# Designing a minibinder for GldH

The target is the gliding motility lipoprotein GldH from a Bacteroidales bacterium. Its site spans several strands and the neighboring loops.

Target sequence: MKKVLFGFILFSITLFFTSCNPDVVFDKNKKVSEKGWNMNERIEFEVDIKDTMRLYDFAINLRNTTDYPNSNIFFFIKTIYPDGSITKCDTVECYLAYLDGTWTGKGSGRIKDNRFWFTQKVIFPMKGVYRFEVQQATRDTNLVGISDVGLHIEYHNQNRK

Starting binder, 85 residues: MREERIKEIKEYLKEVTGGDEEKFNKQLSTVLKVIDKYGEDDLEPVAVKPKGAKVLFAENNPDYEMIYEEDEDGYEFVFFRKRKR

In silico complex, binder last:
């Protein structure tokens, strides 16, 4: 009898090791063509939101190469609500290099990884699938030096501060 | 819709106030006052949020009119009214 109870306790304990990062709601990255990110190309992310009572934080993931020609990058972000209504574009500026020319992104090679938090403590106004369209807003027709663009959404966790 | 929405608001306010009955009653009273003030059956309560929190790009959505009410404790109450055009 004790051996059966002991096995049940061990089985229960092992269930607690199915770990993930519980704050991450969405994290997807998409490759950009090696020919450049065209000014008319929109990179789309679909996010299904079930909890409108929580606060969320938004970031752009960006992988740039050392060939990227500028110190900053601009994005247009257009949001389509689940009811089909569409926001006007919001503009986001991110810095890829410091004033001394060193890259802000992390990495020892040609690829530099960045995460740019651009809005925090956000509530979704309705449940359902949101579409986010990200477009480069730099003056270049084809922007070179960007390998990946992503959207990252977390629950806002006040206890981490 | 009205009773179901009020139930959802109460459930939200219970969660946000963490069982503080005085805060819950105060916030619920504010929500009900906003509904009475505007007299609209199609007024959609969207959020009760701390001051400084944002509704996802809602100011840039031309299909919605936003109505804000702030209480003494620094909470902001947000309601949508869909534009009829």
């Amino acid at each position: 009898m004790k051996k059966v109870l002991f096995g049940f306790i061990l089985f229960s304990i092992t269930l607690f090791f199915t770990s993930c990062n519980p704050d991450v709601v969405f994290d997807k990255n998409k490759k950009v063509s090696e020919k450049g990110w065209n000014m008319n190309e929109r990179i789309e992310f679909e996010v299904d939101i079930k909890d409108t009572m929580r606060l969320y934080d938004f970031a752009i993931n960006l992988r740039n190469t050392t060939d990227y020609p500028n110190s900053n990058i601009f994005f247009f972000i257009k949001t389509i609500y689940p009811d089909g209504s569409i926001t006007k574009c919001d503009t986001v500026e991110c810095y890829l290099a410091y004033l001394d020319g060193t890259w802000t992104g992390k990495g020892s090679g040609r690829i530099k990884d960045n995460r740019f938090w651009f809005t925090q403590k956000v509530i979704f106004p309705m449940k359902g699938v949101y579409r986010f369209e990200v477009q480069q807003a730099t003056r270049d027709t084809n922007l070179v030096g960007i390998s990946d663009v992503g959207l990252h959404i977390e629950y806002h966790n006040q206890n981490r501060k | 819709m009205r009773e179901e929405r009020i139930k959802e608001i109460k459930e939200y306010l219970k969660e946000v106030t963490g069982g503080d009955e005085e805060k819950f009653n105060k916030q619920l009273s504010t929500v009900l006052k906003v509904i009475d003030k505007y007299g609209e059956d199609d007024l959609e309560p969207v959020a009760v949020k701390p001051k400084g929190a944002k509704v996802l790009f809602a100011e840039n959505n031309p299909d919605y009119e936003m109505i804000y009410e702030e209480d003494e404790d620094g909470y902001e109450f947000v309601f949508f009214r869909k534009r009829k055009r």

All structures and binding outcomes here are computed, not measured. Each design mutates the running best, initially the starting binder. Residues belong to the binder unless marked as the target's.

## Design 1

Q: Strand residue A47 rests on target I123, and loop residue K54 makes backbone hydrogen bonds with target K121 and I123. Is A47I with K54Q predicted to be enhancing, neutral or detrimental?

A: Strongly detrimental. No reliable pose emerges, and the contacts don't explain why.

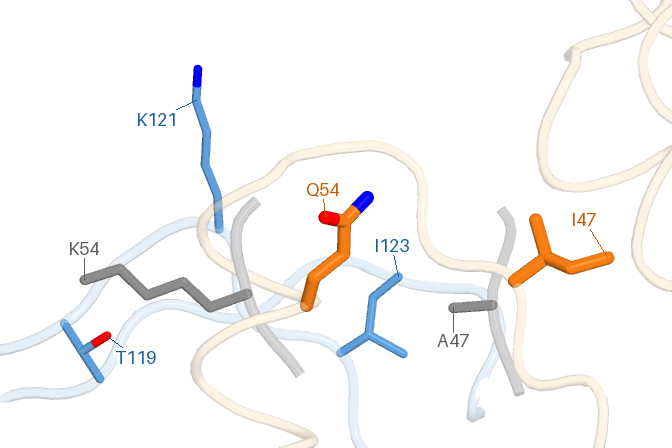
K54Q and A47I near target T119, K121 and I123, with old side chains gray, new ones orange and target residues blue. Each close-up shows one of several predicted models, with close polar atoms joined by dashes; the description keeps to bonds found in a majority of the models.

## Design 2

Q: In the loop, K54 pairs with the target's backbone, L56 nestles among target F58, V122, F124, Y130 and F132, and F57 touches target D90. Strand residue Y64 hydrogen-bonds to target D83. What do K54L, L56F, F57L and Y64I do to predicted affinity?

A: They lower it sharply, leaving no dependable pose. Phenylalanine may overfill L56's pocket.

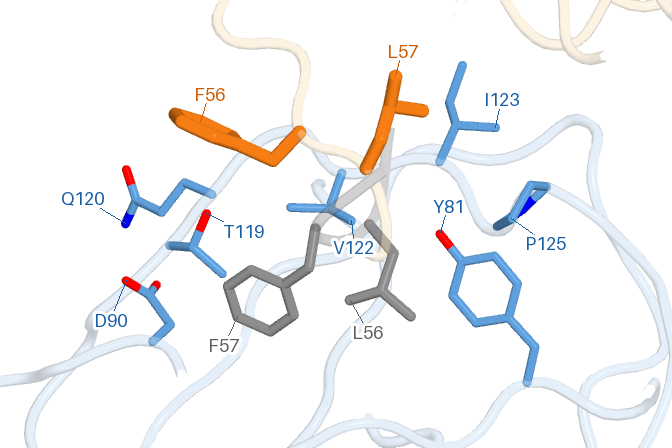
L56F and F57L near target Y81, D90 and V122.

## Design 3

Q: Strand residues V48 and K82 graze target I123 and D83, respectively, while K54 bonds through its backbone. Is modeled binding worse or better with V48L, K54A and K82L?

A: Much worse, with no convincing pose. Alanine can keep backbone bonds, so the cause is unclear.

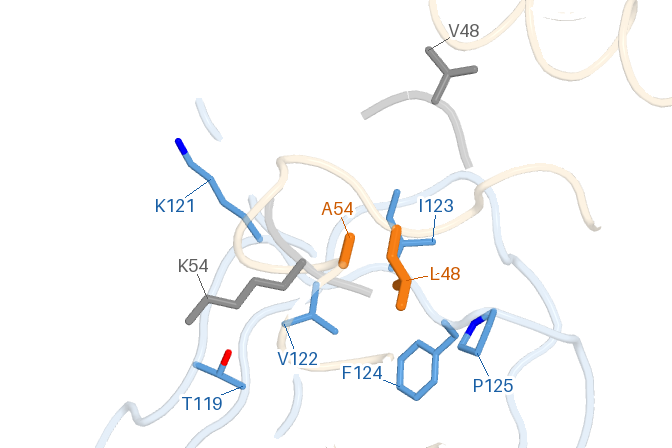
K54A and V48L near target K121 and I123.

## Design 4

Q: Y12, in the first helix, lies against target M53, and F57 against target D90. Should I worry about Y12F with F57Y?

A: Yes, binding is predicted to worsen greatly. Removing one hydroxyl and adding another leaves no trustworthy pose, for no evident reason.

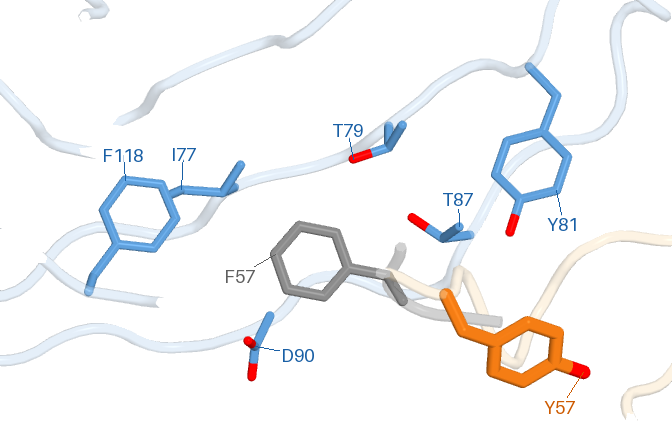
F57Y near target Y81, T87 and D90.

## Design 5

Q: Helix residue V16 has no steady target contact, A47 meets target I123, and loop residue A58 brushes target Y81. True or false: V16Y, A47I and A58S would outperform the running best in modeled binding.

A: True, and this becomes the running best. Y16 reaches target M53, I47 covers target I123 and P125, and S58 grazes target T87. Added hydrophobic packing plausibly outweighs lost loop contacts, though A47I also appeared in design 1.

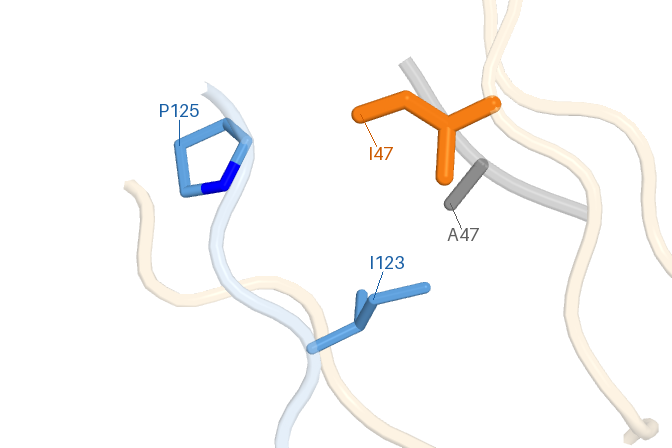
A47I beside target I123 and P125.

## Design 6

Q: Strand residue P45 and loop residue D63 make no lasting target contact. Would P45F with D63N be expected to raise or lower binding?

A: Raise it, and both carry forward. F45 skims target P125, N63 hydrogen-bonds to target D83, and N61 bonds to target S85. A neutral amide probably suits the acidic D83 better than another carboxylate.

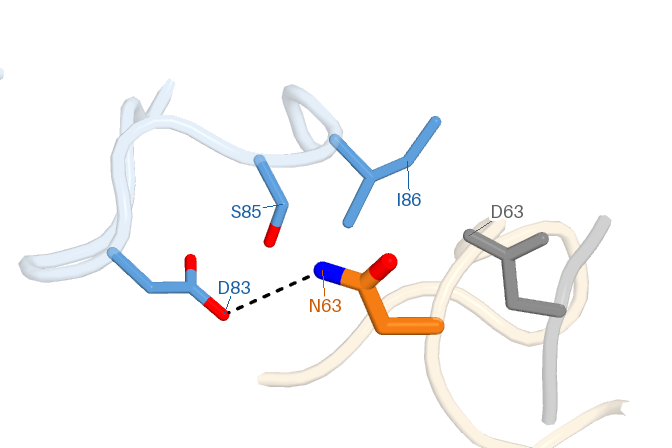
D63N beside target D83 and S85.

## Design 7

Q: Helix residue S29 and strand residue Y68 lack steady target contacts, F45 skims target P125, and I47 covers target I123 and P125. How do predictions classify S29E, F45P, I47V and Y68E?

A: Detrimental. Positions 45 and 47 both lose target P125, and N61 loses its bond. Thinner hydrophobic coverage may be responsible.

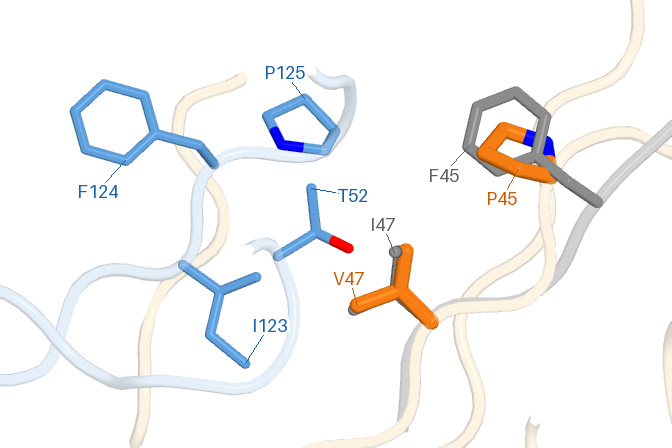
I47V and F45P near target I123 and P125.

## Design 8

Q: L56 fills its pocket, loop residues N61 and N63 bond to target S85 and D83, and strand residue F80 leans on target P125. What do L56I, N61E, N63S and F80Y do to computed affinity?

A: It plunges, and no credible pose remains. Isoleucine's earlier branching may fit poorly, or the polar bonds may break.

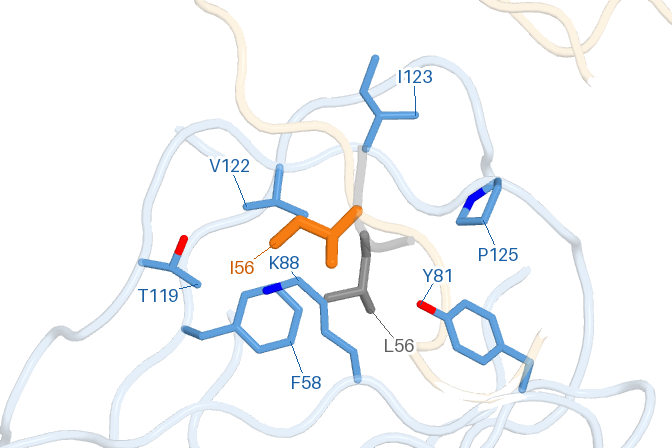
L56I near target Y81, V122 and I123.

## Design 9

Q: I47 covers target I123 and P125, loop residue A53 touches target L55 and K121, L56 occupies its pocket, and N61 bonds to target S85. Is predicted binding worse or better with I47G, A53T, L56F and N61D?

A: Far worse, without a reliable pose. Glycine removes a packing side chain, and phenylalanine may again crowd the pocket.

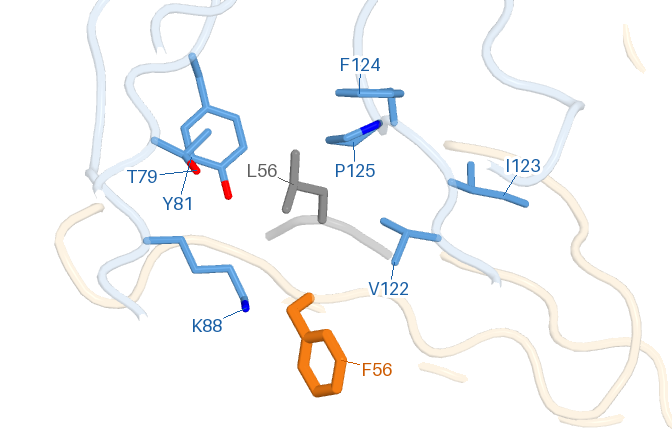
L56F near target V122 and F124.

## Design 10

Q: Strand residue K49 lies on target I123, which also pairs with K54's backbone. Might K49R with K54L wreck binding?

A: Yes, a steep decline is predicted, with no settled pose. Position 54 may prefer a polar side chain, though neither mutation is tested alone.

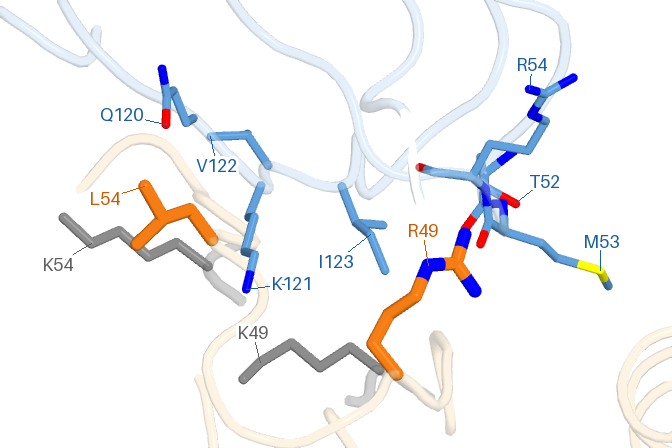
K54L and K49R near target Q120, K121 and I123.

## Design 11

Q: Helix residues Y12 and E15 press on target M53, Y64 meets target M126, and loop residue N60 has no steady contact. True or false: Y12L, E15D, N60Q and Y64R would beat the running best in modeled binding.

A: False, they fall far short and yield no dependable pose. Losing aromatic rings beside both methionines could be costly.

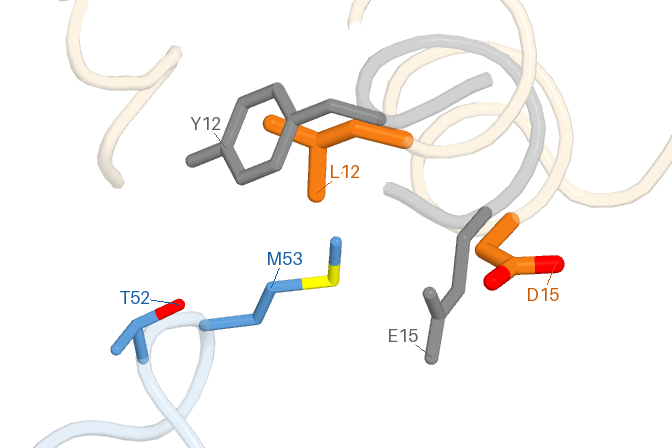
Y12L and E15D near target T52 and M53.

## Design 12

Q: E15 touches target M53. Along the first strand, F45 and I47 meet target P125, and P50 meets target L55. Would E15Q, F45R, I47V and P50A be expected to raise or lower binding?

A: Lower it greatly. Q15 and V47 keep their contacts, R45 moves to target M126, and A50 loses touch. Arginine may suit this nonpolar patch poorly, but the contacts hardly explain such a drop.

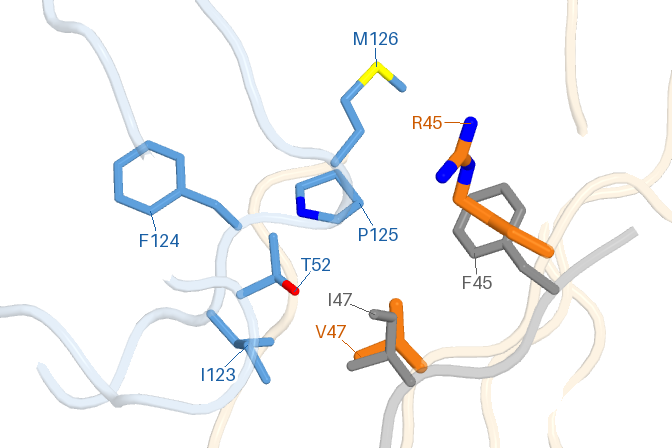
I47V and F45R near target I123, P125 and M126.

## Design 13

Q: Helix residues I6 and K14, like Y68, lack steady target contacts, while K54 bonds only through its backbone. Are I6L, K14R, K54Q and Y68E predicted to be enhancing, neutral or detrimental?

A: Enhancing, giving a new running best. Q54 keeps the backbone pairing, adds a hydrogen bond to target Q120's backbone and packs against target V122. S58 gains backbone bonding with target T87. The amide plausibly helps, but K54Q's presence in design 1 suggests that context matters.

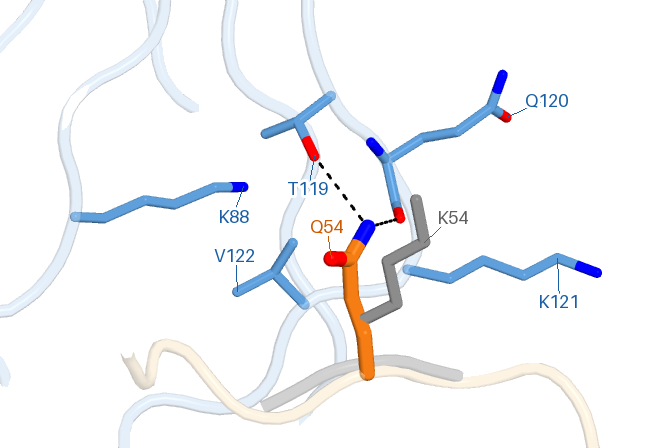
K54Q beside target Q120, K121 and V122.

## Design 14

Q: I47 covers target I123 and P125, A53 sits against target L55 and K121, and S58 bonds to target T87. What do I47F, A53G and S58R do to predicted affinity?

A: They cut it drastically, with no convincing pose. The bulkier residues may clash, and glycine may loosen the loop.

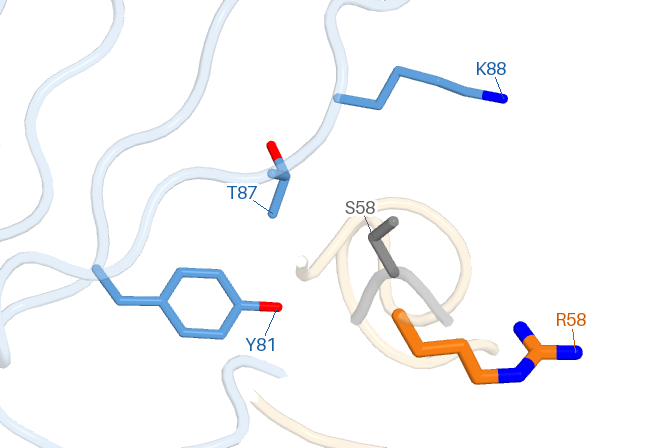
S58R near target Y81, T87 and K88.

## Design 15

Q: K49 rests on target I123, F57 brushes target Y81 and T87, and loop residue P62 touches target S85. Is modeled binding worse or better with K49E, F57M and P62V?

A: Much worse. M57 packs against target Y81 and V62 pairs with target I86's backbone, but the binder shifts and E49 loses contact. L56 also loses target T79 and K88, suggesting that the loop is less well seated.

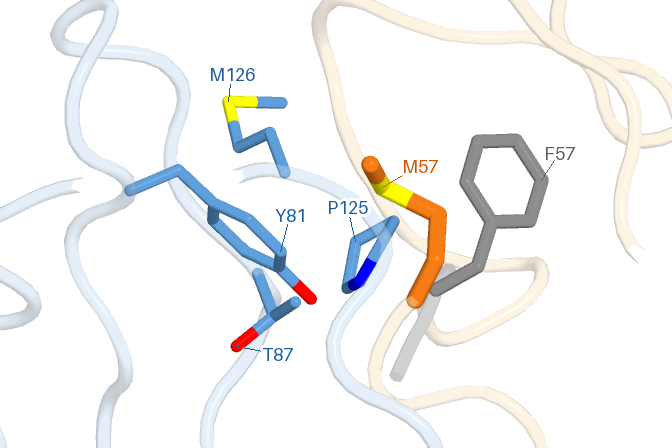
F57M near target Y81 and T87.

## What GldH wants from a binder

Design 13 is the overall best, predicted to bind far better than the start. It combines the mutations of designs 5, 6 and 13.

Final sequence: MREERLKEIKEYLREYTGGDEEKFNKQLSTVLKVIDKYGEDDLEFVIVKPKGAQVLFSENNPNYEMIEEEDEDGYEFVFFRKRKR

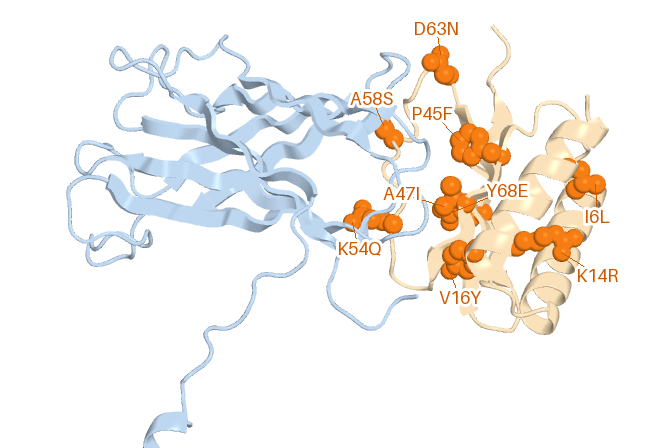
The final complex, with the target pale blue, the binder pale orange and side chains that differ from the start as orange spheres.

The predictions favor a loop that pairs with the backbone of target K121 and I123, with glutamine at 54 and leucine at 56, tucked against target V122, F124 and Y130. They favor hydrophobic F45, I47 and F80 around target P125, tyrosines at 12 and 16 on target M53, and Y64 against target Y81 and M126. Neutral polar S58, N61 and N63 supply hydrogen bonds to target T87, S85 and D83, respectively.

They disfavor designs that replace L56 or F57, put leucine or alanine at 54, shrink I47 or add charge at 45, 58 or 61. Because mutations always came in groups, these preferences remain inferences.